A leucine sits in a loop of this target, facing a cluster of the binder's side chains. The target is a 4Fe-4S ferredoxin-type domain-containing protein from the Terrabacteria group, and the binder is an antibody Fv. Every structure and outcome here was computed, and none was measured in an assay.

Target: MSHNGLLINYGWCSGCHSCELACRNAHGIPLEQWGIKLTQVGPFKLSEEQTEWDYVPVPTSLCDLCADRVAEGRKPACVHNCLTQCIEYGPLDELMQSMAAKGKKVTVYLP

Starting design: VH: EVQLVESGGGVVQPGGSLRLSCVASGFTISGHYINWVRQAPGKGLEWVAFVHGDGSNQYYAESVRGRFTISRDDSKNTVFLQMDSLRPEDTAIYYCAKYSTYDEDDGTRAVFDHWGQGTLVTVSS VL: QSALTQPASVSGSPGQSITISCTGTSSDMGDRNLLSWYRQHPGEAPKAIIFDDSKRPSGISNRFSGSKFGNTASLTISGLQAEDEADYYCAALQPKARSLFGGGTKVTVL

Here is the predicted structure of the unmutated complex.
Amino acid sequence: MSHNGLLINYGWCSGCHSCELACRNAHGIPLEQWGIKLTQVGPFKLSEEQTEWDYVPVPTSLCDLCADRVAEGRKPACVHNCLTQCIEYGPLDELMQSMAAKGKKVTVYLP
Amino acid sequence: EVQLVESGGGVVQPGGSLRLSCVASGFTISGHYINWVRQAPGKGLEWVAFVHGDGSNQYYAESVRGRFTISRDDSKNTVFLQMDSLRPEDTAIYYCAKYSTYDEDDGTRAVFDHWGQGTLVTVSS
Amino acid sequence: QSALTQPASVSGSPGQSITISCTGTSSDMGDRNLLSWYRQHPGEAPKAIIFDDSKRPSGISNRFSGSKFGNTASLTISGLQAEDEADYYCAALQPKARSLFGGGTKVTVL
């Protein structure tokens, strides 16, 4: 069985922080820690008409891919609560195919 | 009880300005997407703009970009829409709408779950 | 991008079922563009009746059902009642949580 990970299509991320809160609630993570932390790129201008401004969820060492939820047949908390569905979970082979299909502003995280 | 109340609508000449307010109660605006959605007389709904988070997360429809500015005052739990260089096609009822981003029981919902009553903006000579 | 395409009007008799379509391009209305539906009675603000393509908010009758296949979403109202006479709008989620509305459908109950 291939390694499982998270795909993060951050071009779609709205910056809502729901992934942080959902992860914290699911794992009982203290307020000064994060299992997944939303980071920000920008804003800064690329041209008169274009601004770079993205939010990127980044898992931390506390991320266990929601092993308990997955064992119950449920999605990881951050996946379930992502408004724009920009976070996906699965085996690396499937995530790489999904990454290719999305084409841009996408990363894959392996714990 | 969640409520959104818009104000600041009125009649203005083309090229003029208006500032709309949306006062929220029953929740804090910092945790939610607060949107402006407009409806021209006899026409459909058009998303205009939103603000979320610390105010840095804001976006605009292309039809208003550069002319409208969304902002907020967390101490008053209020979102504003500054409308400059107004045109007759901006004539509409302007609604403030809340966009849910988290619900522990149902997960994140991509829906405008609460709307205000609307405030009418008329741009005419 | 312009509005999603909805029929201008749909009518039905009390007790019948009607279906309203909502169609967009693959970029505006694909699998990941979560679809919601709103009902608006005259003089009132819109009210959500469907989210995440097919889910109903609390308090919305199970007479309302939603689906999405390819680039087309459908809202079905079964057991049509007089209070269902209203305007109905679809809205598709866009990148960064922006929204794109349909042009609206007037439902008339005969």

Numbering runs sequentially along each chain. Binder residues are marked heavy or light, and unmarked residues are the target's. That leucine, Leu83, initially met heavy Tyr33, Tyr99, Thr108 and Ala110. Each step mutated the best design so far, called the reference.

## Step 1: CDR-H3 and CDR-L1

The run began with heavy D106E + heavy G107E + light L34R. The old residues grazed His80, grazed Asn81 and packed against Gln85, respectively. The predicted verdict was improved binding, making this the reference.

Heavy Glu106 hydrogen-bonded through its backbone to His80, heavy Glu107 formed a salt bridge with Lys75, and light Arg34 bonded to Leu83's backbone. These polar links may have helped, though none was isolated.

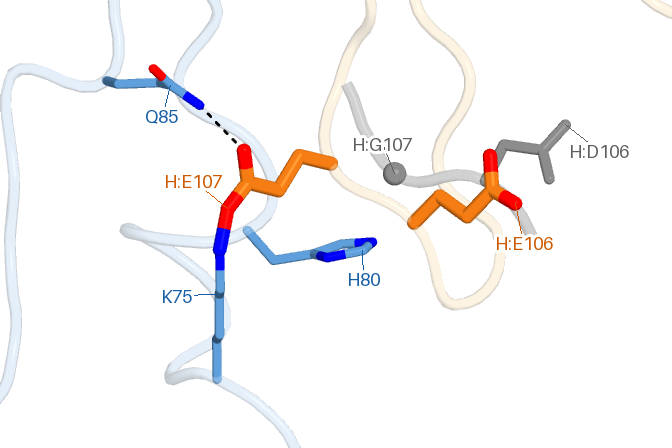
Heavy D106E + G107E near Lys75, His80 and Gln85, with old side chains gray, new ones orange and target residues blue. In every panel, a dashed line is a polar contact in that particular model; the text follows the consensus of the predictions, so the two can differ.

## Step 2: A CDR-H2 aspartate

Heavy D54G removed a side chain with no steady target contact. With it in place, the target was predicted to be engaged better, and the mutation was kept.

The glycine only brushed Cys16 and His17. Shedding an unpaired charge or freeing the loop's backbone may have helped.

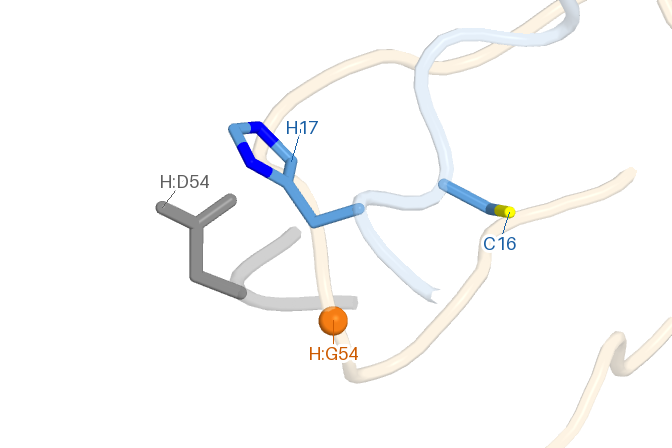
Heavy D54G beside Cys16 and His17.

## Step 3: Around His80 and Leu83

Heavy E106D + light L93N changed the glutamate bonded to His80 and a leucine resting on Leu83 and Thr84. In predicted binding, this was a large step backward.

Heavy Asp106 gained a salt bridge with Arg74, but light Asn93 moved to Trp12 and the pose shifted. Losing the nonpolar contact with Leu83 plausibly outweighed the charge pair.

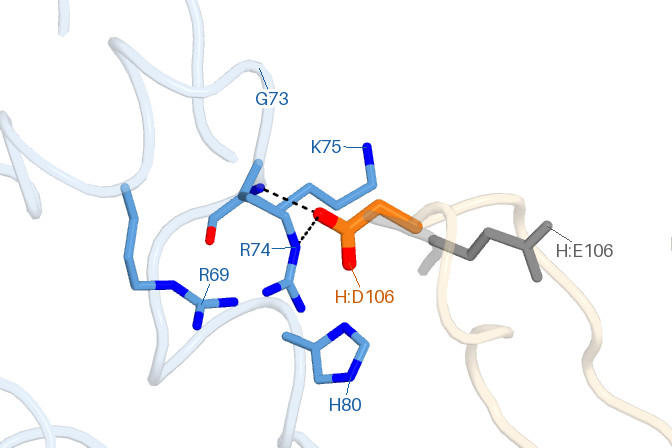
Heavy E106D near Arg74, Lys75 and His80.

## Step 4: Two added charges

Next came heavy N57D + light L93K. The asparagine had bonded to Ser14's backbone and touched Gly15 and Tyr55, while the leucine lay against Leu83 and Thr84. The computed verdict was sharply reduced binding.

Heavy Asp57 bonded to Cys16 and Tyr55, light Lys93 turned to Trp12, and the pose shifted. Either charge may have been unwelcome.

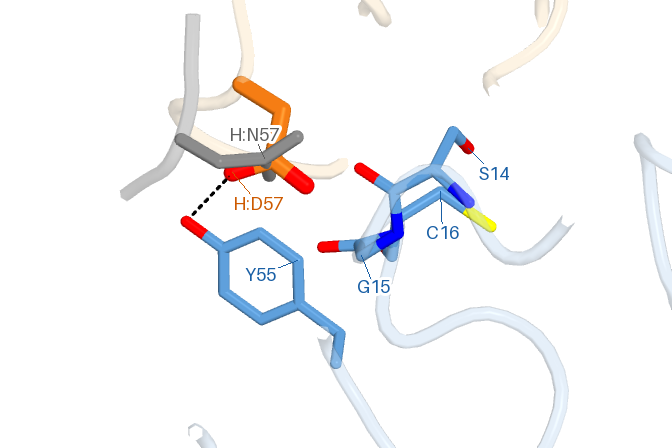
Heavy N57D among Ser14, Gly15, Cys16 and Tyr55.

## Step 5: A charge reversal

Heavy D105R replaced an aspartate that skimmed Arg74 and His80. The target was predicted to be engaged about as well, so the reference stood.

The arginine merely grazed His80, probably too peripheral for its charge to matter.

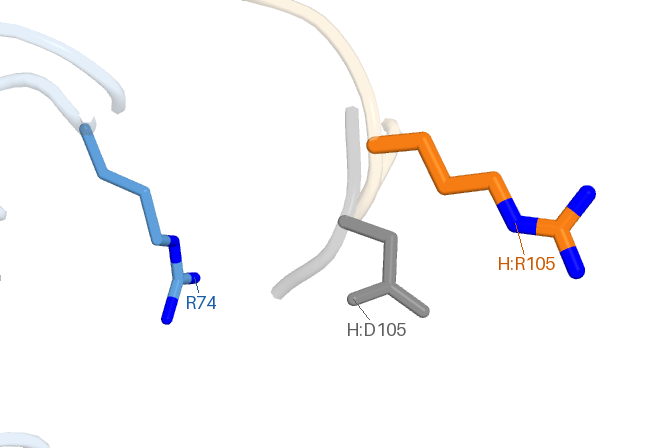
Heavy D105R near Arg74.

## Step 6: A CDR-H2 ring

Heavy F50L replaced a ring in faint contact with Ser14. For predicted binding, it was neither a gain nor a loss.

The leucine made no steady contact, suggesting that the ring contributed little.

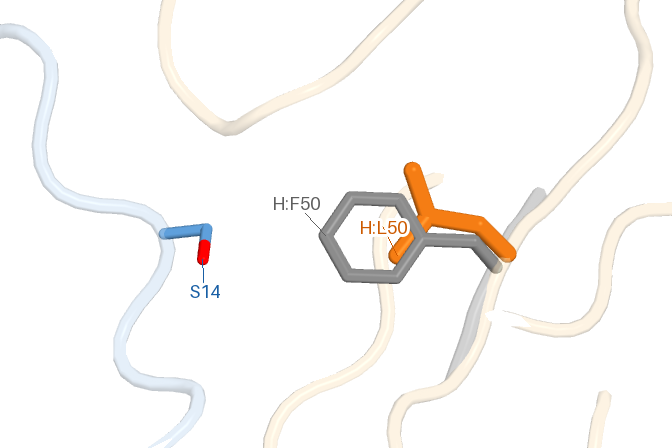
Heavy F50L near Ser14.

## Step 7: A CDR-L3 alanine

Light A97I enlarged a residue lying just within reach of Trp12, Ser14, Leu83 and Thr84. The predicted verdict was much weaker binding.

The isoleucine pressed on Ser14, while heavy Tyr59 lost that contact and heavy Asn57 lost Gly15. A branched side chain probably crowded this pocket.

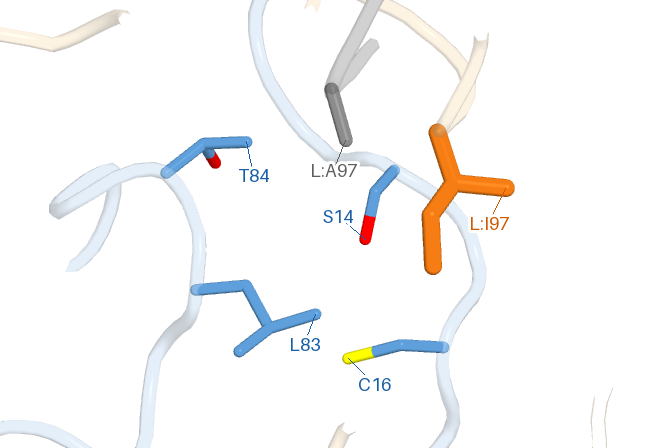
Light A97I among Ser14, Cys16, Leu83 and Thr84.

## Step 8: Leucine to phenylalanine

Light L93F changed the leucine against Leu83 and Thr84 on its own. With it in place, modelled engagement was far worse.

The ring kept both contacts, though heavy Asn57 lost Tyr55 and heavy Glu107 lost His80. Hydrophobicity alone seemed insufficient here, so shape probably mattered.

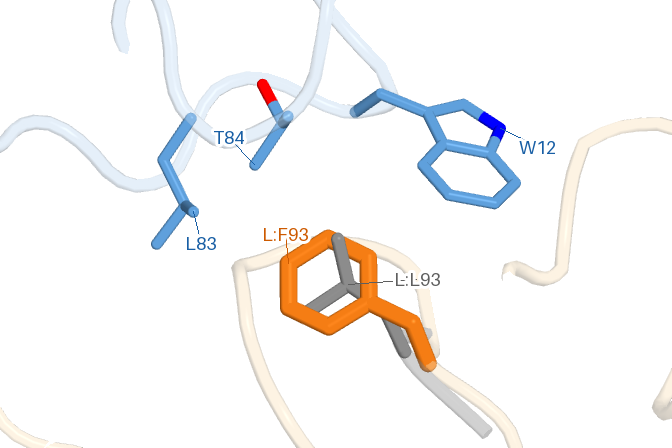
Light L93F beside Trp12, Leu83 and Thr84.

## Step 9: Three loops

In heavy Y59H + heavy E107L + light R32M, the tyrosine had touched Ser14 and the glutamate had paired with Lys75. The arginine had bonded to Asn9 and Thr84, lying against Trp12 and the like-charged Lys102. Predicted binding neither advanced nor retreated.

Heavy His59 bonded to Ser14's backbone, heavy Leu107 packed on Lys75 and His80, and light Met32 kept only Trp12. Relieved repulsion and new salt bridges from heavy Glu104 to Arg69 and Arg74 may have offset the lost bonds.

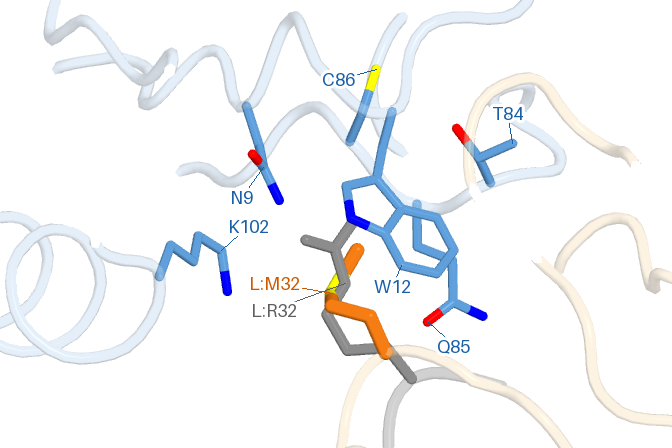
Light R32M near Asn9, Trp12, Thr84 and Lys102.

## Step 10: Two reversions

Heavy E107G + light R34L restored starting residues in place of those linked to Lys75 and Leu83's backbone. The computed verdict was essentially unchanged binding.

The glycine brushed His80, the leucine packed on Gln85, and heavy Ala110 regained Leu83. Neither polar link appeared essential.

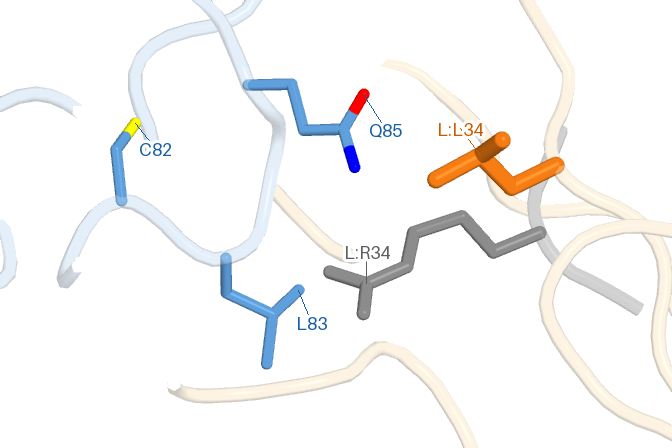
Light R34L near Cys82, Leu83 and Gln85.

## Step 11: Two threonines and a methionine

Heavy E107T + light N33M + light L93T altered the partner of Lys75, a residue skimming Trp12, and the leucine on Leu83. The target was predicted to be engaged far less well.

Light Met33 packed on Trp12, but heavy Thr107 had no steady contact, light Thr93 left Leu83, and the pose shifted. Losing the leucine was again a likely cause.

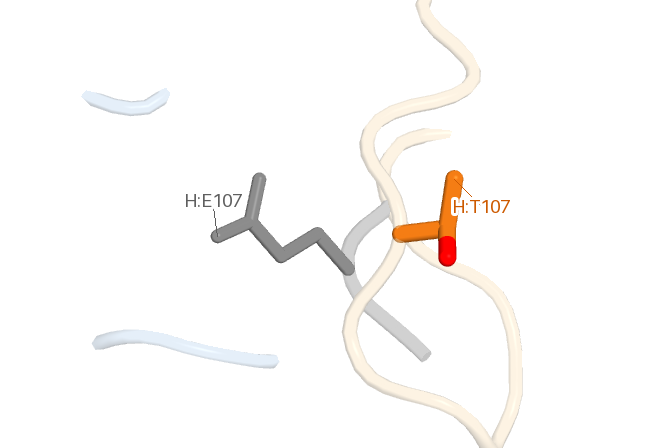
Heavy E107T, with no target residue close enough to draw.

## Step 12: The heavy chain

Heavy H52K + N57T + T108S changed residues that had bonded to Cys16, bonded to Ser14, and packed on Asn81 and Leu83, respectively. In predicted binding, this was a major setback.

Heavy Lys52 touched Cys16 without the hydrogen bond, heavy Thr57 bonded to Gly15 but left Ser14 and Tyr55, and heavy Ser108 lost Asn81. Any of these losses could have contributed.

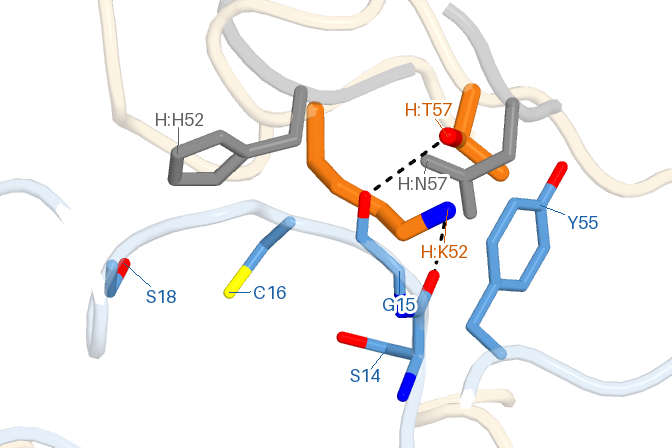
Heavy H52K + N57T near Ser14, Gly15, Cys16 and Tyr55.

## Step 13: Two histidines

Heavy E107H + light R34H revisited the residues linked to Lys75 and Leu83's backbone. The predicted verdict was reduced binding.

Heavy His107 packed on Lys75 and His80, and light His34 bonded to Gln85. Step 10 had tolerated losing the old links, so the rings may have disturbed other contacts, such as the now-missing one between light Leu93 and Thr84.

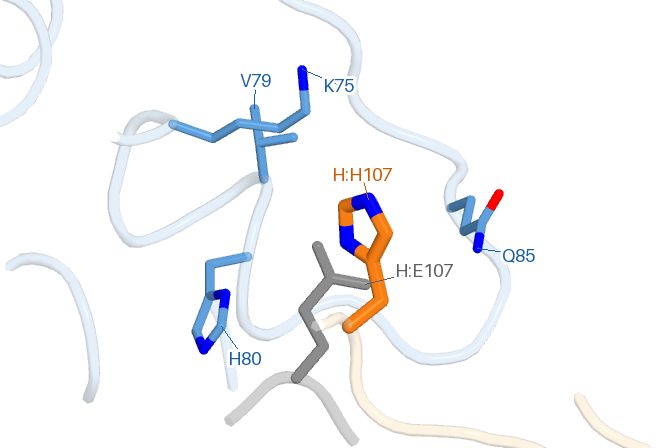
Heavy E107H near Lys75, His80 and Gln85.

## Step 14: Both third loops

Heavy E104W + light K96N replaced a glutamate grazing Arg74 and His80, and a lysine that bonded to the Trp12 and Cys13 backbone and paired with the target's Asp54. With these in place, modelled engagement was worse.

The tryptophan reached Ala22, Asn25 and Ala26. The asparagine kept the backbone bonds but lost the salt bridge, a plausible though unisolated cause.

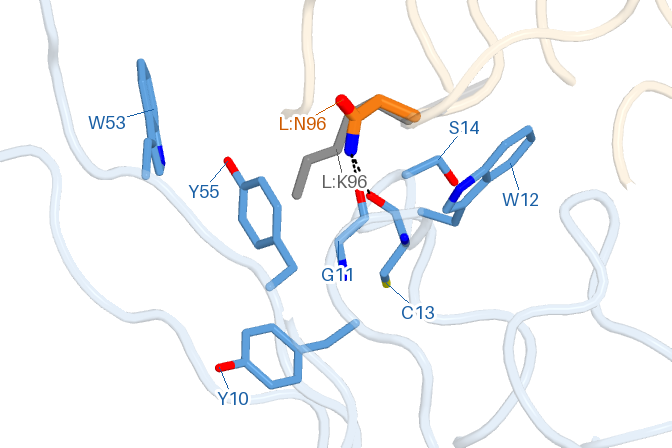
Light K96N near Gly11, Trp12 and Cys13.

## Step 15: Valine and glycine

Heavy N57V + E107G replaced the asparagine bonded to Ser14 and the glutamate paired with Lys75. In predicted binding, this was an improvement, and it became the reference.

Heavy Val57 packed on Gly15 and Tyr55, while the backbone of heavy Gly107 bonded to His80. Since that glycine had accompanied no gain in step 10, a nonpolar fit against Tyr55 seemed the likelier contributor, though it was never tested alone.

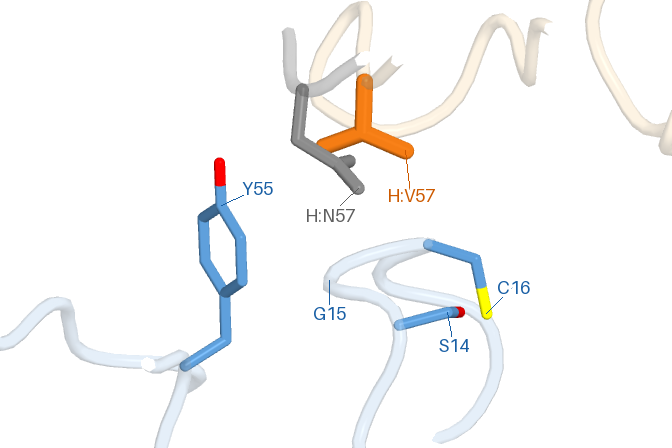
Heavy N57V beside Ser14, Gly15, Cys16 and Tyr55.

## Step 16: Leucine, isoleucine and proline

Heavy D105L + light L93I + light K96P changed an aspartate brushing His80, the leucine on Leu83, and the lysine tied to the Gly11–Cys13 backbone and the target's Asp54. The computed verdict was greatly reduced binding.

The binder adopted a different pose. Heavy Leu105 had no steady contact, light Ile93 moved to Ser14, and light Pro96 made only glancing ones. Proline lacks both a charge and a backbone NH, so two anchors probably failed together.

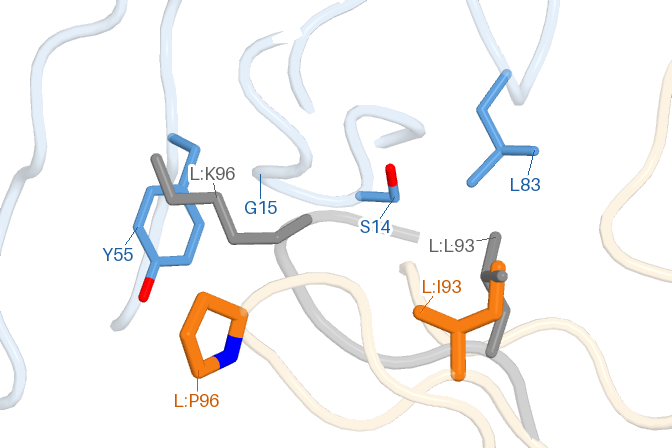
Light L93I + K96P near Ser14, Gly15, Tyr55 and Leu83.

## What the target wants

The best design came from step 15 and carried heavy D54G + heavy N57V + heavy D106E + light L34R. It was predicted to bind far better than the start, with a confidently modelled interface.

Final design: VH: EVQLVESGGGVVQPGGSLRLSCVASGFTISGHYINWVRQAPGKGLEWVAFVHGGGSVQYYAESVRGRFTISRDDSKNTVFLQMDSLRPEDTAIYYCAKYSTYDEDEGTRAVFDHWGQGTLVTVSS VL: QSALTQPASVSGSPGQSITISCTGTSSDMGDRNRLSWYRQHPGEAPKAIIFDDSKRPSGISNRFSGSKFGNTASLTISGLQAEDEADYYCAALQPKARSLFGGGTKVTVL

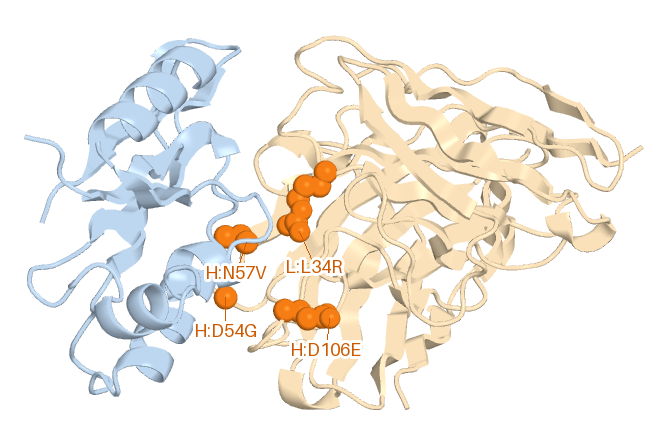
The final complex, with the target pale blue, the binder pale orange and side chains that differ from the start as orange spheres.

The predictions favored surrounding Leu83 with heavy Tyr33, Tyr99 and Thr108 and light Leu93. Every design lacking that leucine fared far worse, although only phenylalanine was tested alone. Nearby, light position 97 did better as a small alanine.

Along Gly11 to Cys16, the favored design had light Lys96 bonding to the backbone and pairing with the target's Asp54, heavy His52 on Cys16, a compact nonpolar residue at heavy 57 and glycine at heavy 54.

Heavy positions 50, 105 and 107 were more forgiving, and salt bridges to Arg74 or Lys75 were no guarantee of a predicted gain. The models argued against crowding the pocket between Ser14 and Leu83, or trading its close fit for extra contacts at the rim.